# Mutating a nanobody against a DUF4440 domain-containing protein

Target, a DUF4440 domain-containing protein from Alphaproteobacteria: MTQSSHLATLSDLNHNYVRSVDQADVKWFDQHLAQDFMNINPDGSRLDRAGFLAQIGRGSVVKEIREHDVKIRLLGDYAVIHARTSYQKPDGTEGAGWYTDDWQLRPEGWRCVSAHVSRS

Starting nanobody, numbered sequentially along the chain: QVQLQESGGGLVQAGGSLRLSCAGSGRTVSFNFMAWFRQAPGKEREFVSSIAMSDGSAVYRDSVKGRFTIARDNAANAVYLQMNSLKPEDTAVYYCAALVKSEWKTYWGQGTQVTVSS

This is the structural model for those sequences.
Amino acid sequence: MTQSSHLATLSDLNHNYVRSVDQADVKWFDQHLAQDFMNINPDGSRLDRAGFLAQIGRGSVVKEIREHDVKIRLLGDYAVIHARTSYQKPDGTEGAGWYTDDWQLRPEGWRCVSAHVSRS
Amino acid sequence: QVQLQESGGGLVQAGGSLRLSCAGSGRTVSFNFMAWFRQAPGKEREFVSSIAMSDGSAVYRDSVKGRFTIARDNAANAVYLQMNSLKPEDTAVYYCAALVKSEWKTYWGQGTQVTVSS
Repeated sequence: MTQSSHLATLSDLNHNYVRSVDQADVKWFDQHLAQDFMNINPDGSRLDRAGFLAQIGRGSVVKEIREHDVKIRLLGDYAVIHARTSYQKPDGTEGAGWYTDDWQLRPEGWRCVSAHVSRS
Repeated sequence: QVQLQESGGGLVQAGGSLRLSCAGSGRTVSFNFMAWFRQAPGKEREFVSSIAMSDGSAVYRDSVKGRFTIARDNAANAVYLQMNSLKPEDTAVYYCAALVKSEWKTYWGQGTQVTVSS
């Protein structure tokens, strides 16, 4: 696969990650999280793959999550994605956040190995 | 060390019902979530349902919504799964899981077999 092909794939995966958080799409995460995935939530809590899957189907406390200013750093078979998020808070006001997600190309394709999310 | 024990699996005809139970034992930290996962032969383990121990709010994978109901017992650190209208595709080993958000660790049971015959 060429570098531009990997970047196109990672861009699509990044968008679907955000969509899947917003829509509580547990199946997408079952298919795209690495078996050794680790997550840090905005409140500082820490979940492995099974813990993340158990939580994500509850839906997000924030709505209309969108990614902005996406930077994809392709480092061989590893990639780091940085982005800003916008969302609607429960009180109706606009919120902002940031994430850094790590991806690795494995025999079965690109898998997310780490996610770290912050919100303001 | 936390130990989780599942029970209630078995053989049932399509359209039938089973109730799975999972109880924790040993020295335990209070769990944030308890959950059910399942694994059919030749497939990866998949999420079925979870429940927040704090407020009882539940999540289900789409294919089991309306058929399965998860419930909790906080005093027992226990979780239950009522499975109604069972289909052959529900055949799997069902695993209980318990999660503490302060750790990257999930506690697993040994599994209980559910077999749904057509």

All structures and binding outcomes here are computed, not measured.

## 1. Mutant F33I + T106Y

What happens with isoleucine in CDR1 and tyrosine in CDR3?

Prediction: The mutant underperforms badly in silico. Originally, Phe33 rests against target Gln55 and Arg58, while Thr106 hydrogen-bonds to target Asp48 and touches Ala50. The mutant has no reliable pose, and neither mutation can be blamed alone.

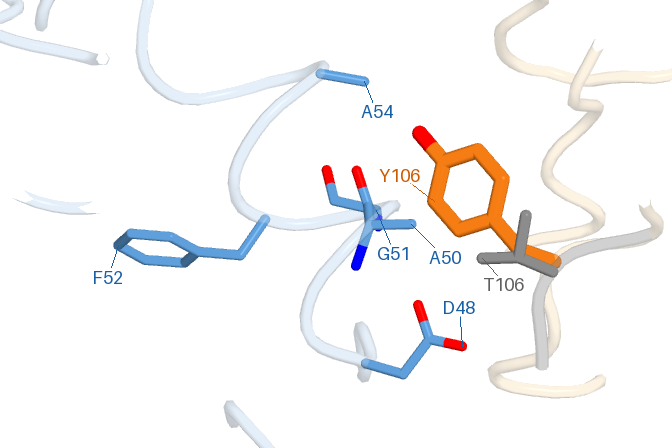
T106Y, overlaid on the earlier pose near Asp48 and Ala50, with the old side chain gray, the new orange and target residues blue. Each close-up shows one of several predicted models, with close polar atoms joined by dashes; the text goes by what most predictions agree on, which may be fewer bonds.

## 2. Mutant W104G

How does removing this CDR3 side chain play out?

Prediction: It is computed to be strongly unfavorable. Trp104 covers target strand residues Met38, Ile40, Arg46 and Leu47 and hydrogen-bonds to the Asn39 backbone. Glycine only grazes Arg46. Binder Lys101 and Ser102 also lose their hydrogen bonds to Arg46, suggesting that tryptophan anchors the loop.

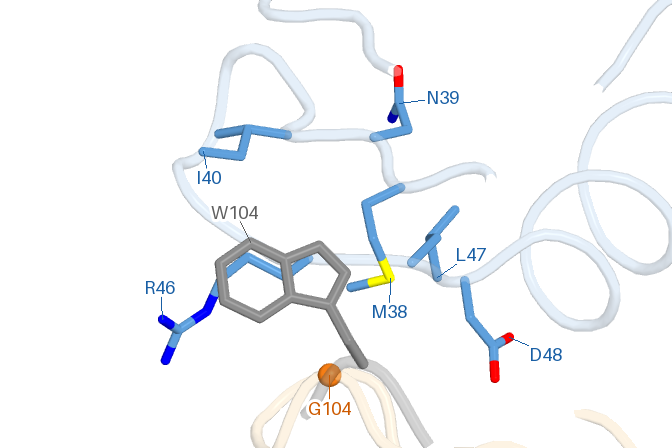
W104G beside target Met38, Ile40, Arg46 and Leu47.

## 3. Mutant V59R

What does arginine do in CDR2?

Prediction: The mutant comes out far behind. Val59 lies against Gly57 and Arg58 on a target helix. Arginine yields no dependable pose, perhaps because it brings a long, positive side chain toward Arg58.

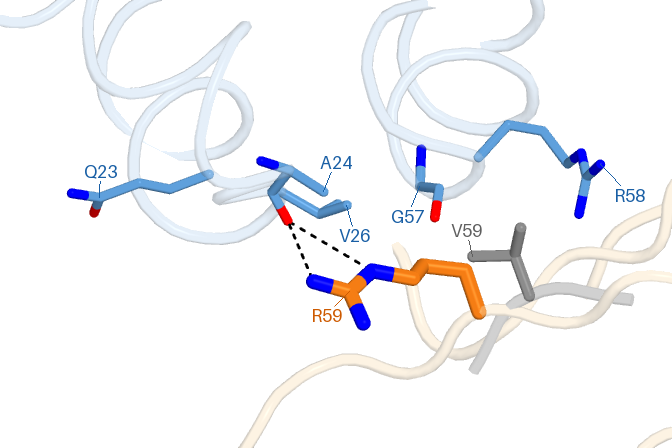
V59R near target Gly57 and Arg58.

## 4. Mutant K101D

What follows from reversing this CDR3 charge?

Prediction: The mutation is computed to be unfavorable. Lys101 contacts target Ser45 and Leu47, pairs backbones with Arg46 and hydrogen-bonds to Gln55. Aspartate, probably too short to replace it, merely brushes Ser45 and Arg46.

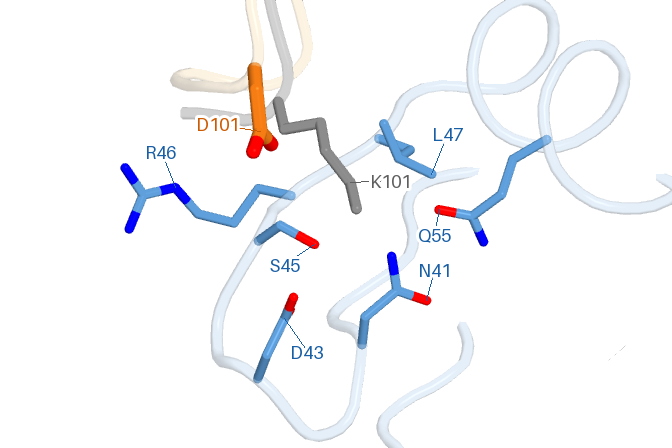
K101D among target Ser45, Arg46, Leu47 and Gln55.

## 5. Mutant F33D + S102D

How do aspartates in CDR1 and CDR3 fare?

Prediction: This mutant outperforms in silico and becomes the parent sequence. Asp33 replaces aromatic packing with a salt bridge to target Arg58. Asp102 keeps serine's hydrogen bond to target Arg46, adds bonds to its backbone and touches Ser45. These gains apparently outweigh CDR2's lost hydrogen bonds to target Ala54 and Arg58, though the credit cannot be divided.

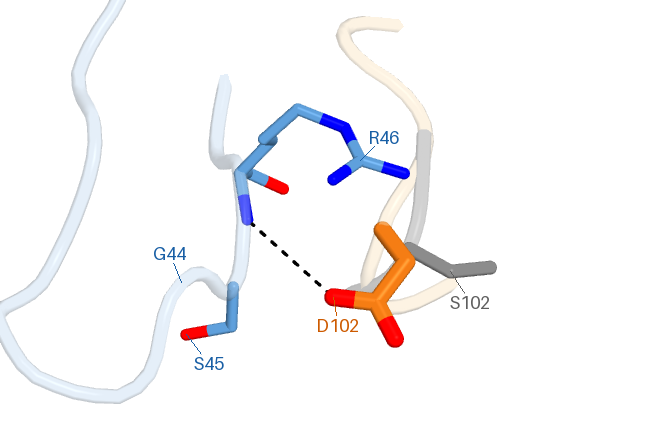
S102D alongside target Gly44, Ser45 and Arg46.

## 6. Mutant D102S + W104G

What if CDR3 takes serine and glycine together?

Prediction: The pair is computed to be highly unfavorable. Ser102 holds no stable target contact, and Gly104 only skims target Arg46 and Asp48. The tryptophan's removal could explain this, given mutant 2.

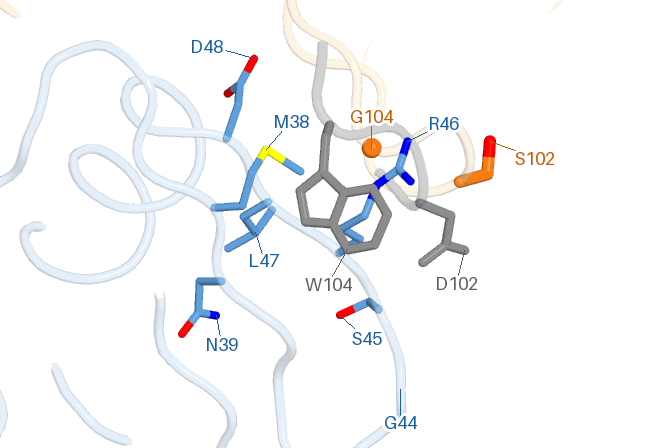
D102S + W104G near target Met38, Ser45 and Arg46.

## 7. Mutant W104F + T106D

How does CDR3 respond to a smaller ring and an acid?

Prediction: The parent sequence stays far ahead. Phe104 still touches target Met38, Arg46 and Leu47, but misses Ile40 and has no ring NH to offer Asn39. Asp106 loses threonine's hydrogen bonds and puts a negative charge beside target Asp48. Both mutations plausibly contribute.

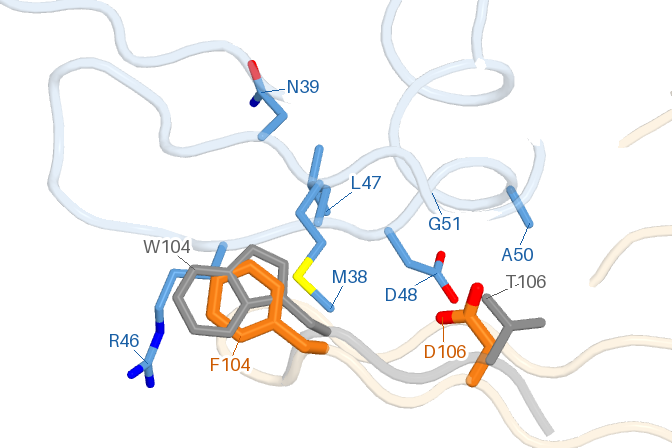
W104F + T106D facing target Met38, Leu47 and Asp48.

## 8. Mutant T106W

What does a large ring do at this CDR3 position?

Prediction: It underperforms by a wide margin, with no trustworthy pose. This single mutation implicates position 106 directly: tryptophan lacks threonine's hydroxyl and may not fit beside target Asp48 and Ala50.

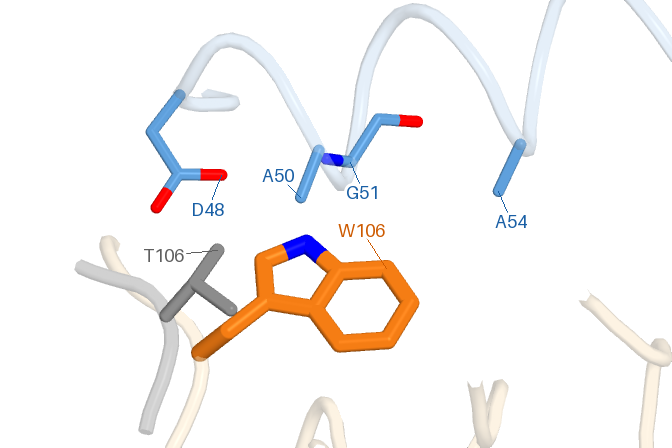
T106W near target Asp48 and Ala50.

## 9. Mutant D102E + T106R

What about longer, charged side chains in CDR3?

Prediction: They are computed to be very unfavorable. Arginine might seem to complement target Asp48, but no credible pose emerges. Disruption of either Thr106's bonds to Asp48 or Asp102's to target Arg46 could be responsible.

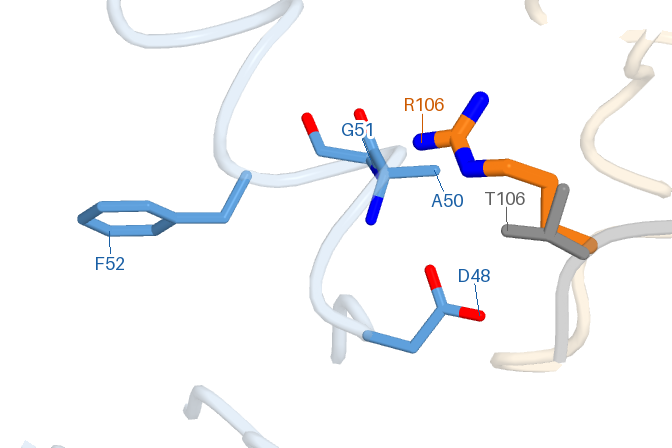
T106R, superimposed on the earlier pose near target Asp48 and Ala50.

## 10. Mutant S50F + V59P

What happens when CDR2 gains phenylalanine and proline?

Prediction: The mutant falls well behind. Where Ser50 hardly reaches target Ala54, Phe50 contacts both it and Leu53. However, framework Phe47 loses Leu53, and Pro59 keeps target Gly57 but loses Arg58. The new ring may simply displace existing packing.

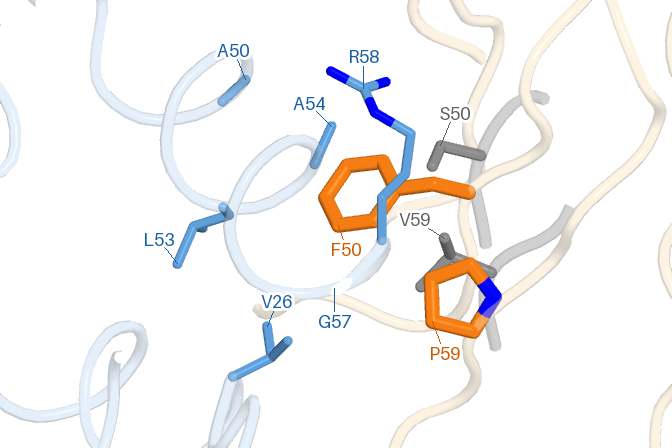
S50F + V59P by target Leu53, Ala54, Gly57 and Arg58.

## 11. Mutant D102E + T106G

How does glutamate fare alongside glycine in CDR3?

Prediction: This combination underperforms severely and cannot be placed with confidence. Glycine removes the hydroxyl facing target Asp48, so bulk may not be the only concern at 106. Glu102, facing target Arg46 in place of aspartate, is again confounded with that mutation.

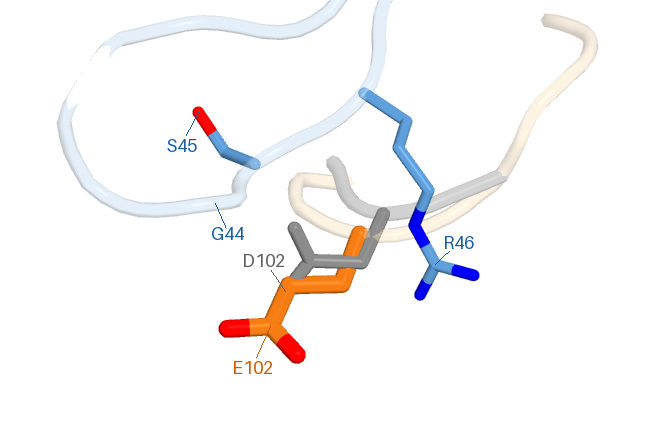
D102E next to target Ser45 and Arg46.

## 12. Mutant L99V + D102Y

What do valine and tyrosine bring to CDR3?

Prediction: The mutant comes out ahead, and both mutations enter the parent sequence. Leu99 touches target Ala50, whereas the shorter Val99 also meets Gly51, suggesting a closer fit against the helix. Tyr102 lies along target Gly44, Ser45 and Arg46, with fewer hydrogen bonds than aspartate. This comparison cannot separate their effects.

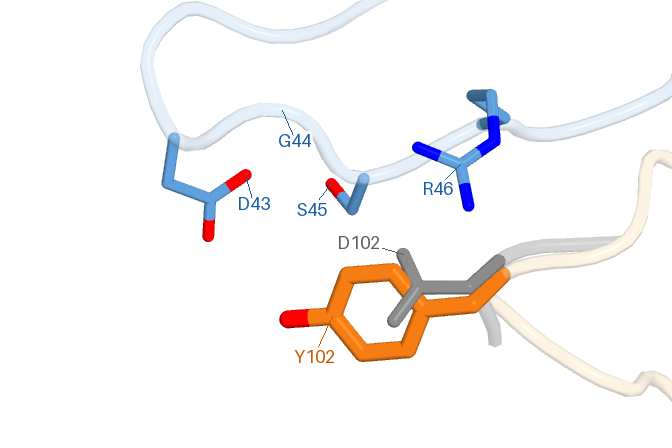
D102Y along target Gly44, Ser45 and Arg46.

## 13. Mutant V59M + Y102F

What results from methionine in CDR2 and phenylalanine in CDR3?

Prediction: Together they are computed to be sharply unfavorable. Phe102 reproduces tyrosine's contacts, while Met59 trades target Arg58 for Val26 and binder Lys101 loses target Leu47. These modest shifts do not explain so large a drop.

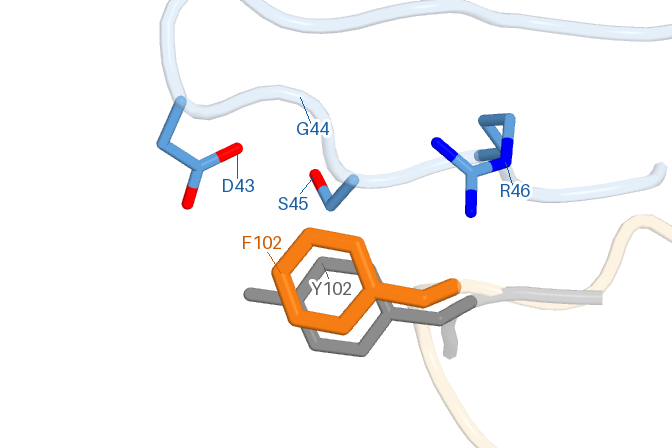
Y102F beside target Gly44, Ser45 and Arg46.

## 14. Mutant W104Y + T106Q

How do tyrosine and glutamine perform in CDR3?

Prediction: They trail the parent sequence greatly in silico, with no convincing pose. Both can form hydrogen bonds, but their shapes may not reproduce Trp104's bond to target Asn39 or Thr106's to Asp48.

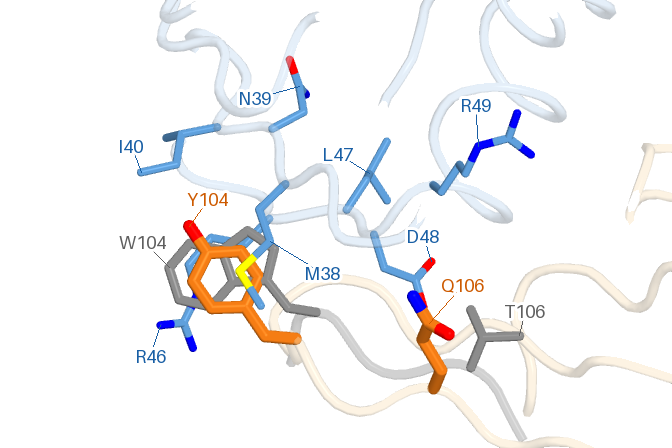
W104Y + T106Q near target Met38, Asn39 and Asp48.

## 15. Mutant V99F + K101F

What is the effect of these phenylalanines in CDR3?

Prediction: The mutant comes out a long way behind. Phe99 adds contact with target Ala54, and Phe101 with Gln55. However, Lys101's salt bridge to target Asp43 disappears, as does backbone pairing of binder residues 101 and 104 with target Arg46. Extra packing apparently fails to compensate.

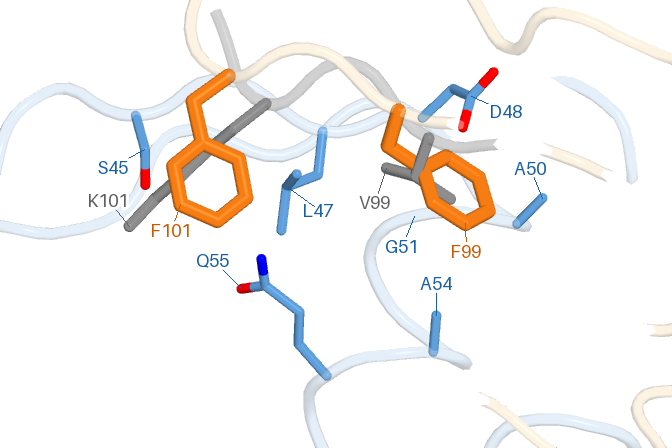
V99F + K101F near target Leu47, Ala50, Ala54 and Gln55.

## 16. Mutant Y102D

What happens when aspartate returns to this CDR3 position?

Prediction: It outperforms tyrosine in silico and is kept. Asp102 gives up target Gly44 but regains hydrogen bonds to the Arg46 backbone, while binder Ala52 and Ser57 settle against target Arg58. This seems to outweigh losing Lys101's salt bridge and the backbone pairing at binder positions 101 and 104. The mutant differs from mutant 5 only by L99V, so valine earns that gain.

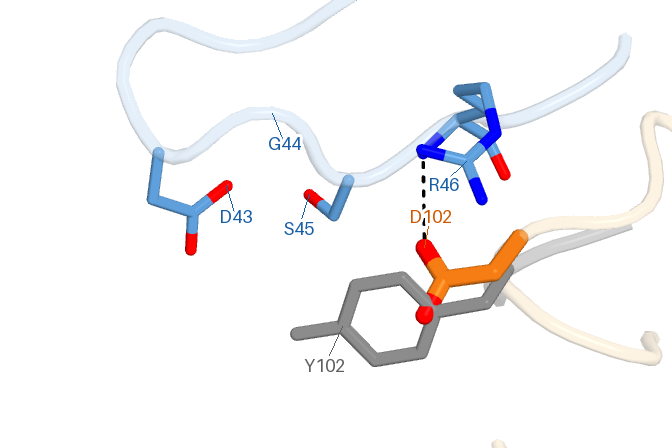
Y102D next to target Ser45 and Arg46.

## What the target wants

The best design, F33D + L99V + S102D, comes out far ahead of the start, with a confidently predicted interface.

Final sequence: QVQLQESGGGLVQAGGSLRLSCAGSGRTVSFNDMAWFRQAPGKEREFVSSIAMSDGSAVYRDSVKGRFTIARDNAANAVYLQMNSLKPEDTAVYYCAAVVKDEWKTYWGQGTQVTVSS

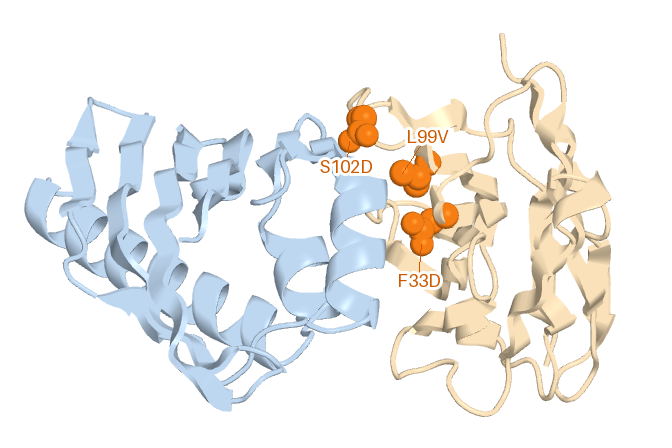
The final complex, with the target pale blue, the nanobody pale orange and the mutated side chains as orange spheres.

Along the target's strands, the predictions favor a CDR3 with Trp104 covering Met38, Ile40 and Leu47, and Thr106 hydrogen-bonding to Asp48. They prefer aspartate to tyrosine at 102, bonded to the target's Arg46 backbone, and a long lysine at 101, across Ser45 and Leu47.

On the helical side, they favor compact valines: Val99 against target Ala50 and Gly51, and Val59 against Gly57 and Arg58. Asp33 supplies a countercharge to Arg58, although it is never tested alone. Framework Phe37, Phe47 and Trp108, never mutated, add aromatic packing around target Val26, Ala50 and Leu53.

The predictions argue against replacing Trp104, Thr106 or Val59, or making 101 acidic. Bulky rings at binder positions 50, 99 and 101 also look risky, though that evidence comes from paired mutations.